# Tuning a minibinder against an ECF sigma factor

The target was an ECF-subfamily RNA polymerase sigma-70 factor from Alphaproteobacteria: MAIEEHIPALRRYARALVRDGDWADDLVQDCLERGISRFAQFQPGTNLRTWLFTILHNLHCDTLRRQNRRGVHVPIDDWLDNVQTGAEQPRAMHLRDFRRAFRGLPESDQQILLLIGVEGFSYEEVAQVLNVAVGTVKSRLFRARNRLKTRESEMNTPNATPNREGALAT

The starting binder had 67 residues: SMEELRRARARFRKYRRLRREAKRVLFGTDFELGGEFTDNINEMAYLYAFWMDAKSDLEDVERRLRQ

This is the structural model for those sequences.
Amino acid sequence: MAIEEHIPALRRYARALVRDGDWADDLVQDCLERGISRFAQFQPGTNLRTWLFTILHNLHCDTLRRQNRRGVHVPIDDWLDNVQTGAEQPRAMHLRDFRRAFRGLPESDQQILLLIGVEGFSYEEVAQVLNVAVGTVKSRLFRARNRLKTRESEMNTPNATPNREGALAT
Amino acid sequence: SMEELRRARARFRKYRRLRREAKRVLFGTDFELGGEFTDNINEMAYLYAFWMDAKSDLEDVERRLRQ
Repeated sequence: MAIEEHIPALRRYARALVRDGDWADDLVQDCLERGISRFAQFQPGTNLRTWLFTILHNLHCDTLRRQNRRGVHVPIDDWLDNVQTGAEQPRAMHLRDFRRAFRGLPESDQQILLLIGVEGFSYEEVAQVLNVAVGTVKSRLFRARNRLKTRESEMNTPNATPNREGALAT
Repeated sequence: SMEELRRARARFRKYRRLRREAKRVLFGTDFELGGEFTDNINEMAYLYAFWMDAKSDLEDVERRLRQ
């Protein structure tokens, strides 16, 4: 039905934010259950996708709050680095460098790029999903672009590794 | 300068192509699962940022040369 139409988008976003695939799928399931349970509160004529993503965002924030309160910190980079060093080959080498740069962004920057760049939300829709001012969305997007731009320069420069470990030259 | 314009155009075309390719991979198969799915999402977000930057740079160069 109408809610089901948005499952692929919710799943893409959850998977990108929550590095454990099972937890991401649980987050999406919780979002769908909450959306179905509260559907009478959804205002017809407003954007259903934005409303569902708002639910997902709020559930994600609650999960982070509970994890932080328990003192549990899962190093996000450990799992992804260990899992992805497989047989995937030379064409992927630059992509891994770029993906690592993306993962090094603050989560708020990652959210902005995912919502706008992958899911196609407008600035106003993102502001609603994240519960921030539109100006905050614009400034986060600007900073995210600048942070990635700096990392692109470092990856394209042969002396990006100060220890001359750069291996490519010399 | 004309060199600046050529570089800006080449950079824009590079990221436009890469972004189109990434979009095709990400949206062409609903459940291409395994470890690559999350990496493809991150790649798409990354390429969007670089595509925007390249487009803005090209527009700035074109504006300056219109004078």

The binder's second helix lay across a hydrophobic patch that included target Phe98, Phe102, Leu113 and Leu148. Around it sat the target's charged Arg12, Arg99, Arg145, Lys149 and Glu152, and the binder's first helix reached part of this rim.

All structures and binding effects here were computed, not measured. Each design was made from the best one so far, the parent, and compared with it.

## 1. p.Arg11Ala + p.Phe37Trp

Binder Arg11, in the first helix, formed a salt bridge with target Glu152, while Phe37, in the second, rested against target Arg12 and Arg15. The variant showed a loss of predicted affinity. No reliable bound structure emerged, so either the missing charge or the larger ring could have been responsible.

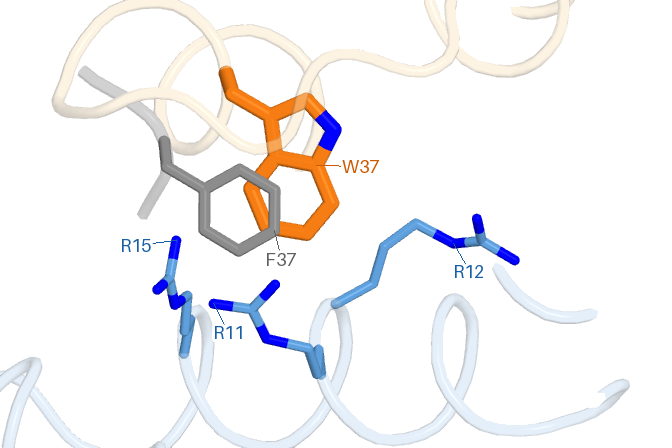
The p.Phe37Trp replacement, with the old side chain gray, the new one orange, and target Arg11, Arg12 and Arg15 blue. Dashes in these pictures mark polar contacts in a single prediction; the text goes by what most predictions agree on, which may be fewer bonds.

## 2. p.Asp57Arg

Asp57, late in the binder's second helix, had no consistent partner on the target. Here arginine lowered predicted binding. The binder could not be placed with confidence, though repulsion from nearby target Lys149 was a plausible cause.

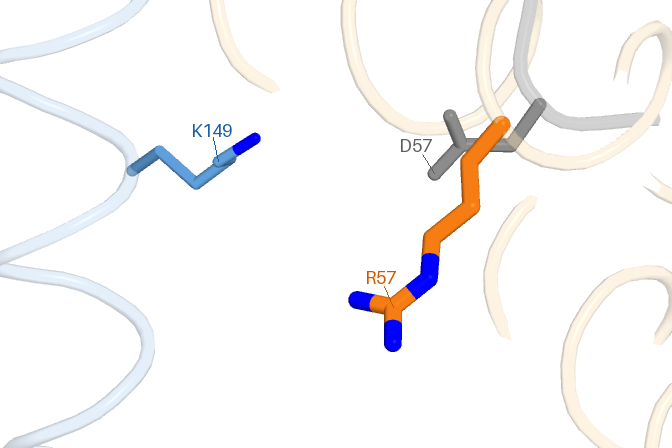
The p.Asp57Arg replacement with target Lys149.

## 3. p.Asn42Tyr

Asn42, in the binder's second helix, touched target Phe102. The design was predicted to outperform the parent and took its place. Tyrosine lay against target Ala16, Arg99 and Phe102 and hydrogen-bonded to the Ala16 backbone, while binder Tyr15 gained a hydrogen bond to target Asn156. A large ring with a polar tip probably helped by spanning two target helices.

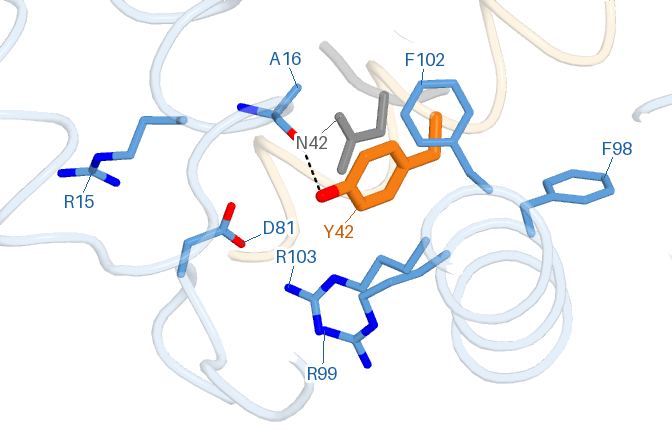
The p.Asn42Tyr replacement among target Ala16, Arg99, Phe102 and Arg103.

## 4. p.Glu43Arg

Next along the binder, Glu43 contacted target Leu95 and Phe98 and formed a salt bridge with target Arg164. The variant gained predicted affinity and became the parent. Arginine kept both hydrophobic neighbors but lost the bridge, and binder Ile41 lost contact with target Ala16. These contacts did not explain the gain.

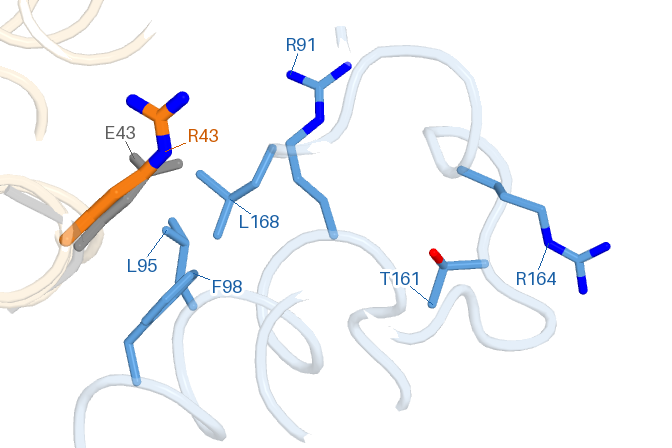
The p.Glu43Arg replacement with target Leu95, Phe98 and Arg164.

## 5. p.Tyr46Val

Binder Tyr46 faced the hydrophobic patch, touching target Phe98, Ala101 and Leu148. Here valine raised predicted binding and was carried forward. It met target Phe98, Phe102 and Leu148, and binder Leu47 also reached Phe98, although binder Asp53 lost its bridge to target Lys149. A compact side chain may have let the helix settle more comfortably.

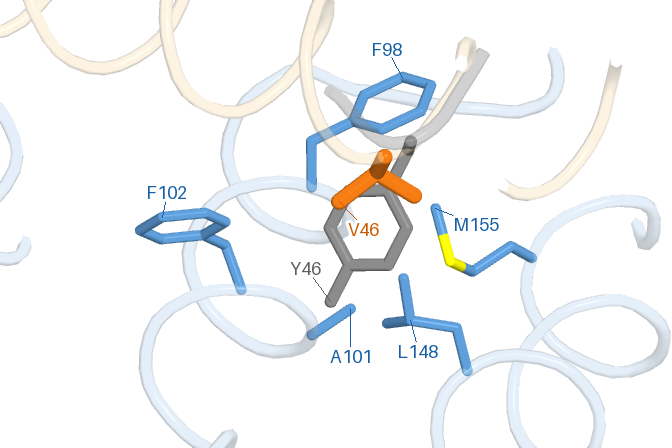
The p.Tyr46Val replacement among target Phe98, Ala101, Phe102 and Leu148.

## 6. p.Ala45Leu

Binder Ala45 sat against target Phe102 and Leu113, in the middle of the patch. The design was predicted to underperform the parent by a wide margin. Leucine additionally reached target Phe98, Leu114 and Val118, but the binder shifted, and its Arg11 and Tyr15 lost hold of target Glu152. There was probably too little room for leucine, so extra local contact came at the expense of the overall fit.

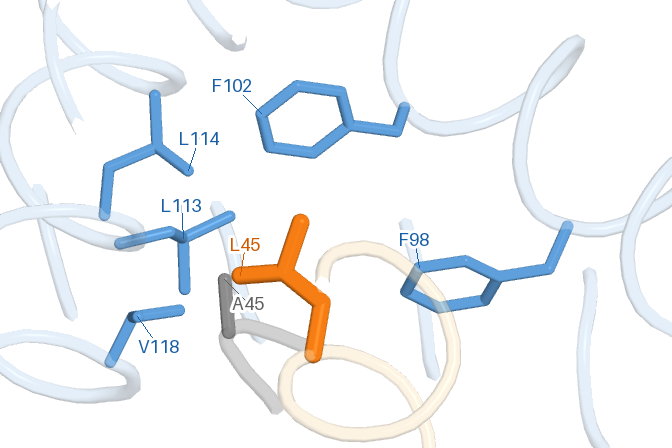
The p.Ala45Leu replacement among target Phe98, Phe102, Leu113, Leu114 and Val118.

## 7. p.Leu26Asp + p.Ala49Met

Leu26, in the binder's first helix, leaned on target Arg12, and Ala49, in the second, on target Arg145. The pair brought a loss of predicted affinity. Aspartate found no lasting partner, while methionine reached target Leu113, Leu141, Arg145 and Leu148. Binder Met52 left Arg145, and binder Asp53 regained target Lys149 but approached the like-charged target Glu152. Crowding or lost packing may have mattered, but neither replacement was tested alone.

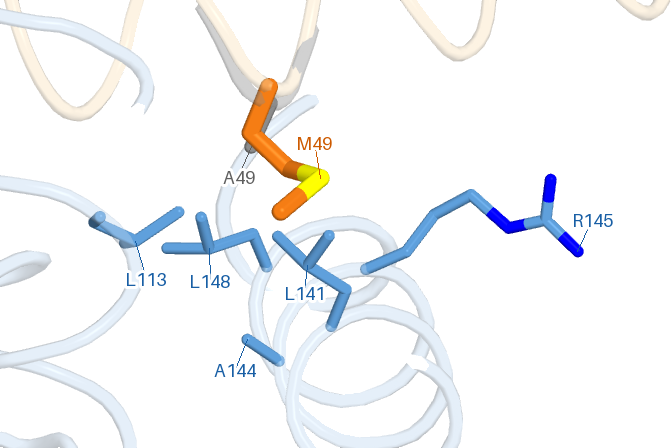
The p.Ala49Met replacement among target Leu113, Leu141, Arg145 and Leu148.

## 8. p.Phe27Met

Phe27, near the end of the binder's first helix, also touched target Arg12. Here methionine kept predicted binding about steady, and the parent stayed. It made no consistent target contact, while binder Asp53 came to rest against target Lys149. The ring's contact apparently contributed little, or its loss was offset.

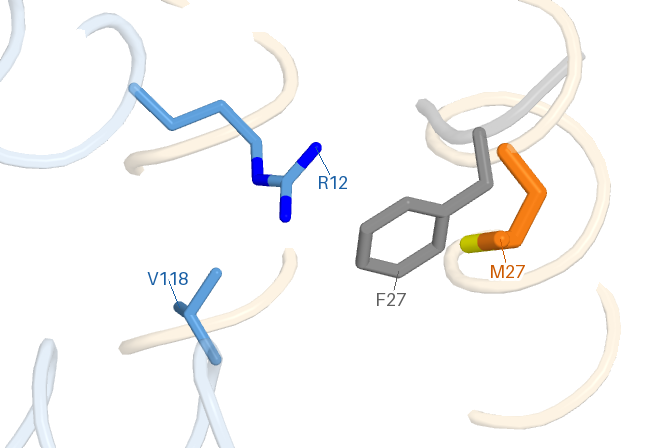
The p.Phe27Met replacement with target Arg12 and Val118.

## 9. p.Asp53Glu

Asp53, in the binder's second helix, formed a salt bridge with target Arg145. The design roughly matched the parent in predicted binding and was not kept. Glutamate preserved the bridge, while binder Phe27 reached target Val118 and binder Ala49 reached target Leu148. Either acid seemed able to serve this basic edge.

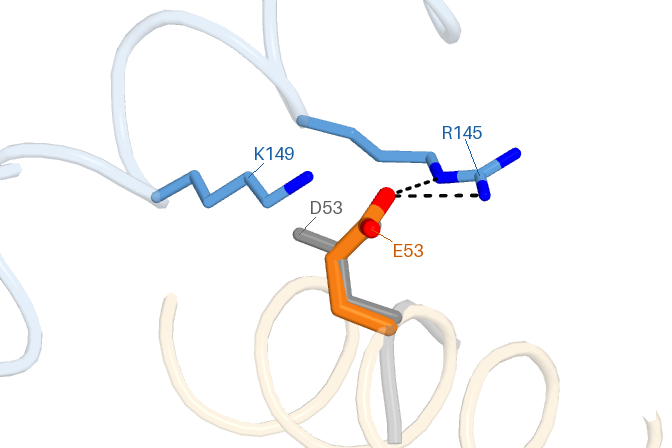
The p.Asp53Glu replacement with target Arg145 and Lys149.

## 10. p.Arg43Tyr

Binder Arg43 lay along target Leu95 and Phe98. The variant's predicted affinity was about level, so arginine stayed. Tyrosine kept both contacts and added target Pro158. Binder Asn40 gained a hydrogen bond to target Arg91, while binder Leu47 lost target Phe98. The earlier gain at position 43 may thus have owed more to removing glutamate than to adding positive charge.

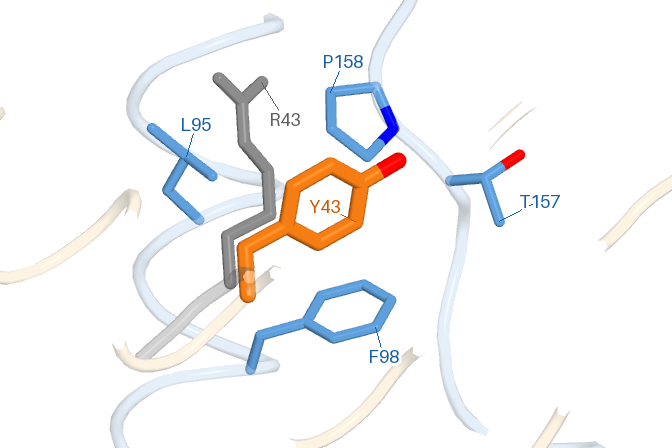
The p.Arg43Tyr replacement with target Leu95, Phe98 and Pro158.

## 11. p.Leu26Ile

Binder Leu26 still rested on target Arg12. Here isoleucine left predicted binding essentially unchanged and was not adopted. It only grazed Arg12, suggesting that close packing there was dispensable.

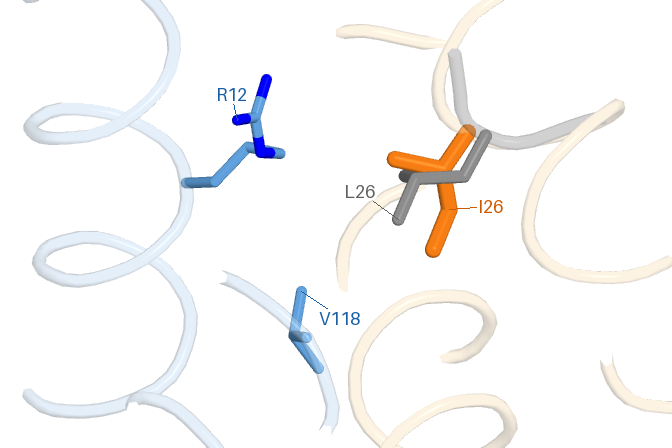
The p.Leu26Ile replacement with target Arg12 and Val118.

## 12. p.Leu33Asp + p.Val46Gly

Leu33, in the binder's loop, had no stable contact in the parent, whereas binder Val46 touched target Phe98, Phe102 and Leu148. The pair was predicted to roughly match the parent, which stayed. Aspartate formed a salt bridge with target Arg11, and glycine merely brushed the patch. Binder Tyr42 and Phe50 now met target Phe98, and binder Ile41 met target Ala16. These additions may have compensated for the missing valine side chain.

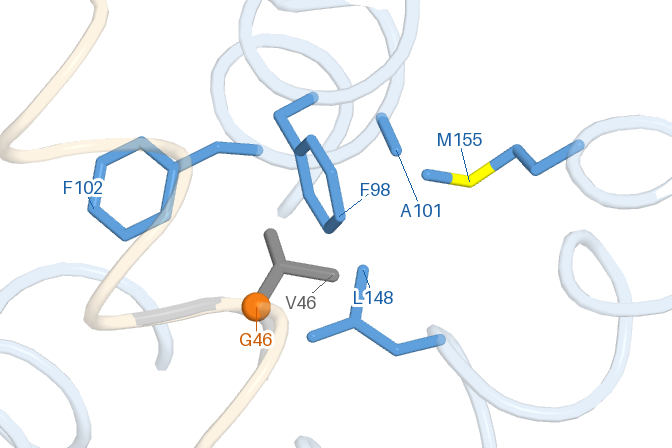
The p.Val46Gly replacement among target Phe98, Phe102 and Leu148.

## 13. p.Arg19Tyr + p.Leu33Asp

Neither Arg19, in the binder's first helix, nor Leu33, in its loop, engaged the target consistently. The variant gained predicted affinity, and both replacements were carried forward. Tyrosine hydrogen-bonded to the backbone of target Gly117, while aspartate this time had no regular partner. Binder Ala49 reached target Leu113 and binder Asp53 regained its bridge to target Lys149, as binder Leu26 and Met52 let go of target Arg12 and Leu141, respectively. The contacts hinted at a role for tyrosine, but the pair's effects were not separated.

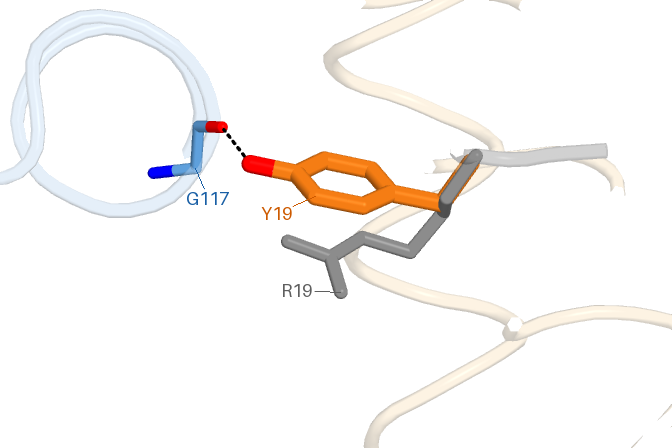
The p.Arg19Tyr replacement with target Gly117.

## 14. p.Lys14Ser

Lys14, in the binder's first helix, hydrogen-bonded to target Asn156. Here serine held predicted binding about steady, and lysine stayed. The bond disappeared, as did the contact between binder Tyr15 and target Met93, so neither seemed essential.

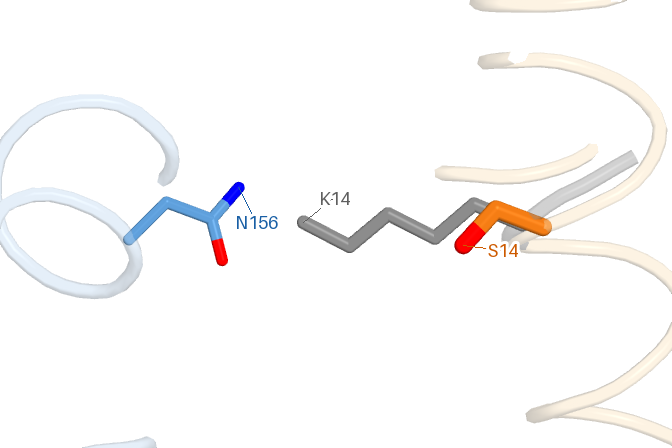
The p.Lys14Ser replacement with target Asn156.

## 15. p.Tyr19Phe

Binder Tyr19 hydrogen-bonded to the backbone of target Gly117. The design was predicted to perform much like the parent and was not kept. Phenylalanine, lacking the hydroxyl, only skimmed Gly117. Any benefit at position 19 therefore probably came from the ring or from removing arginine, more than from the hydrogen bond.

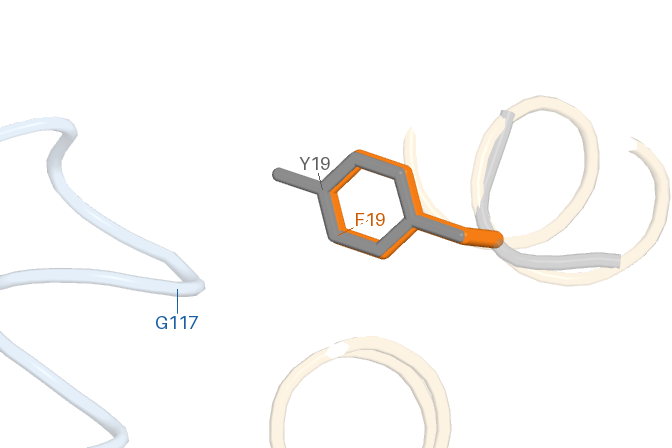
The p.Tyr19Phe replacement with target Gly117.

## 16. p.Ile41Val

Ile41, in the binder's second helix, contacted target Arg12 and Val118. The variant showed near parity in predicted affinity, so isoleucine stayed. Valine kept both neighbors and added target Ala16, suggesting that either branched side chain fitted.

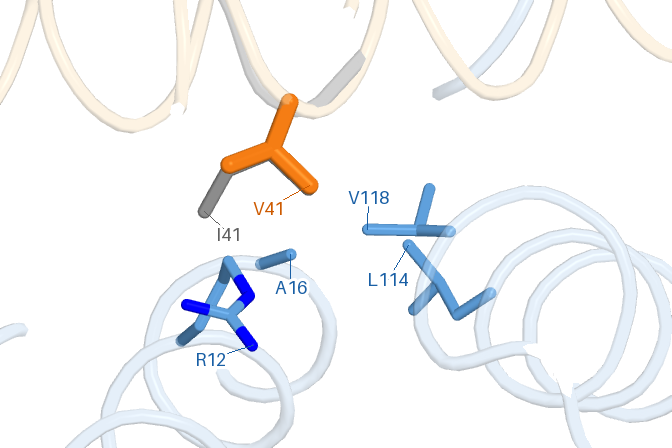
The p.Ile41Val replacement among target Arg12, Ala16, Leu114 and Val118.

## The final binder

Design 13 was the best overall, with a confidently modelled interface and far better predicted binding than the start. It carried p.Arg19Tyr + p.Leu33Asp + p.Asn42Tyr + p.Glu43Arg + p.Tyr46Val.

Its sequence was: SMEELRRARARFRKYRRLYREAKRVLFGTDFEDGGEFTDNIYRMAVLYAFWMDAKSDLEDVERRLRQ

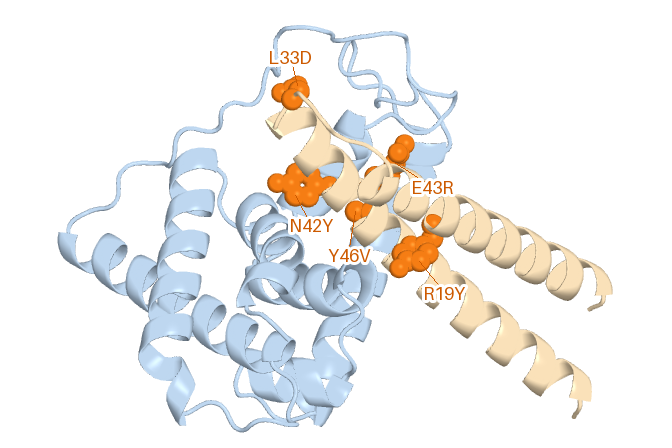
The final complex, with the target pale blue, the binder pale orange, and side chains that differ from the start as orange spheres.

## What this target wants

The predictions favored a helix fitted closely to target Phe98, Phe102, Leu113 and Leu148. On the binder, that meant small alanine at 45, compact valine over tyrosine at 46, and tyrosine at 42 reaching toward target Ala16. Arginine or tyrosine suited position 43 better than glutamate, and isoleucine or valine served at 41.

At the rim, the favored designs kept an acid at binder position 53 and aspartate at 57, facing target Arg145 and Lys149, while binder Arg11 and Tyr15 held target Glu152. An aromatic ring at 19 was favored in combination with aspartate at 33. Binder positions 14, 26 and 27 tolerated the single replacements tried.

The predictions argued most strongly against bulk at binder position 45, and also against arginine at 57 and the paired replacements at 11 and 37 or at 26 and 49. Touching more of this target was not enough when the new side chain displaced the rest of the binder.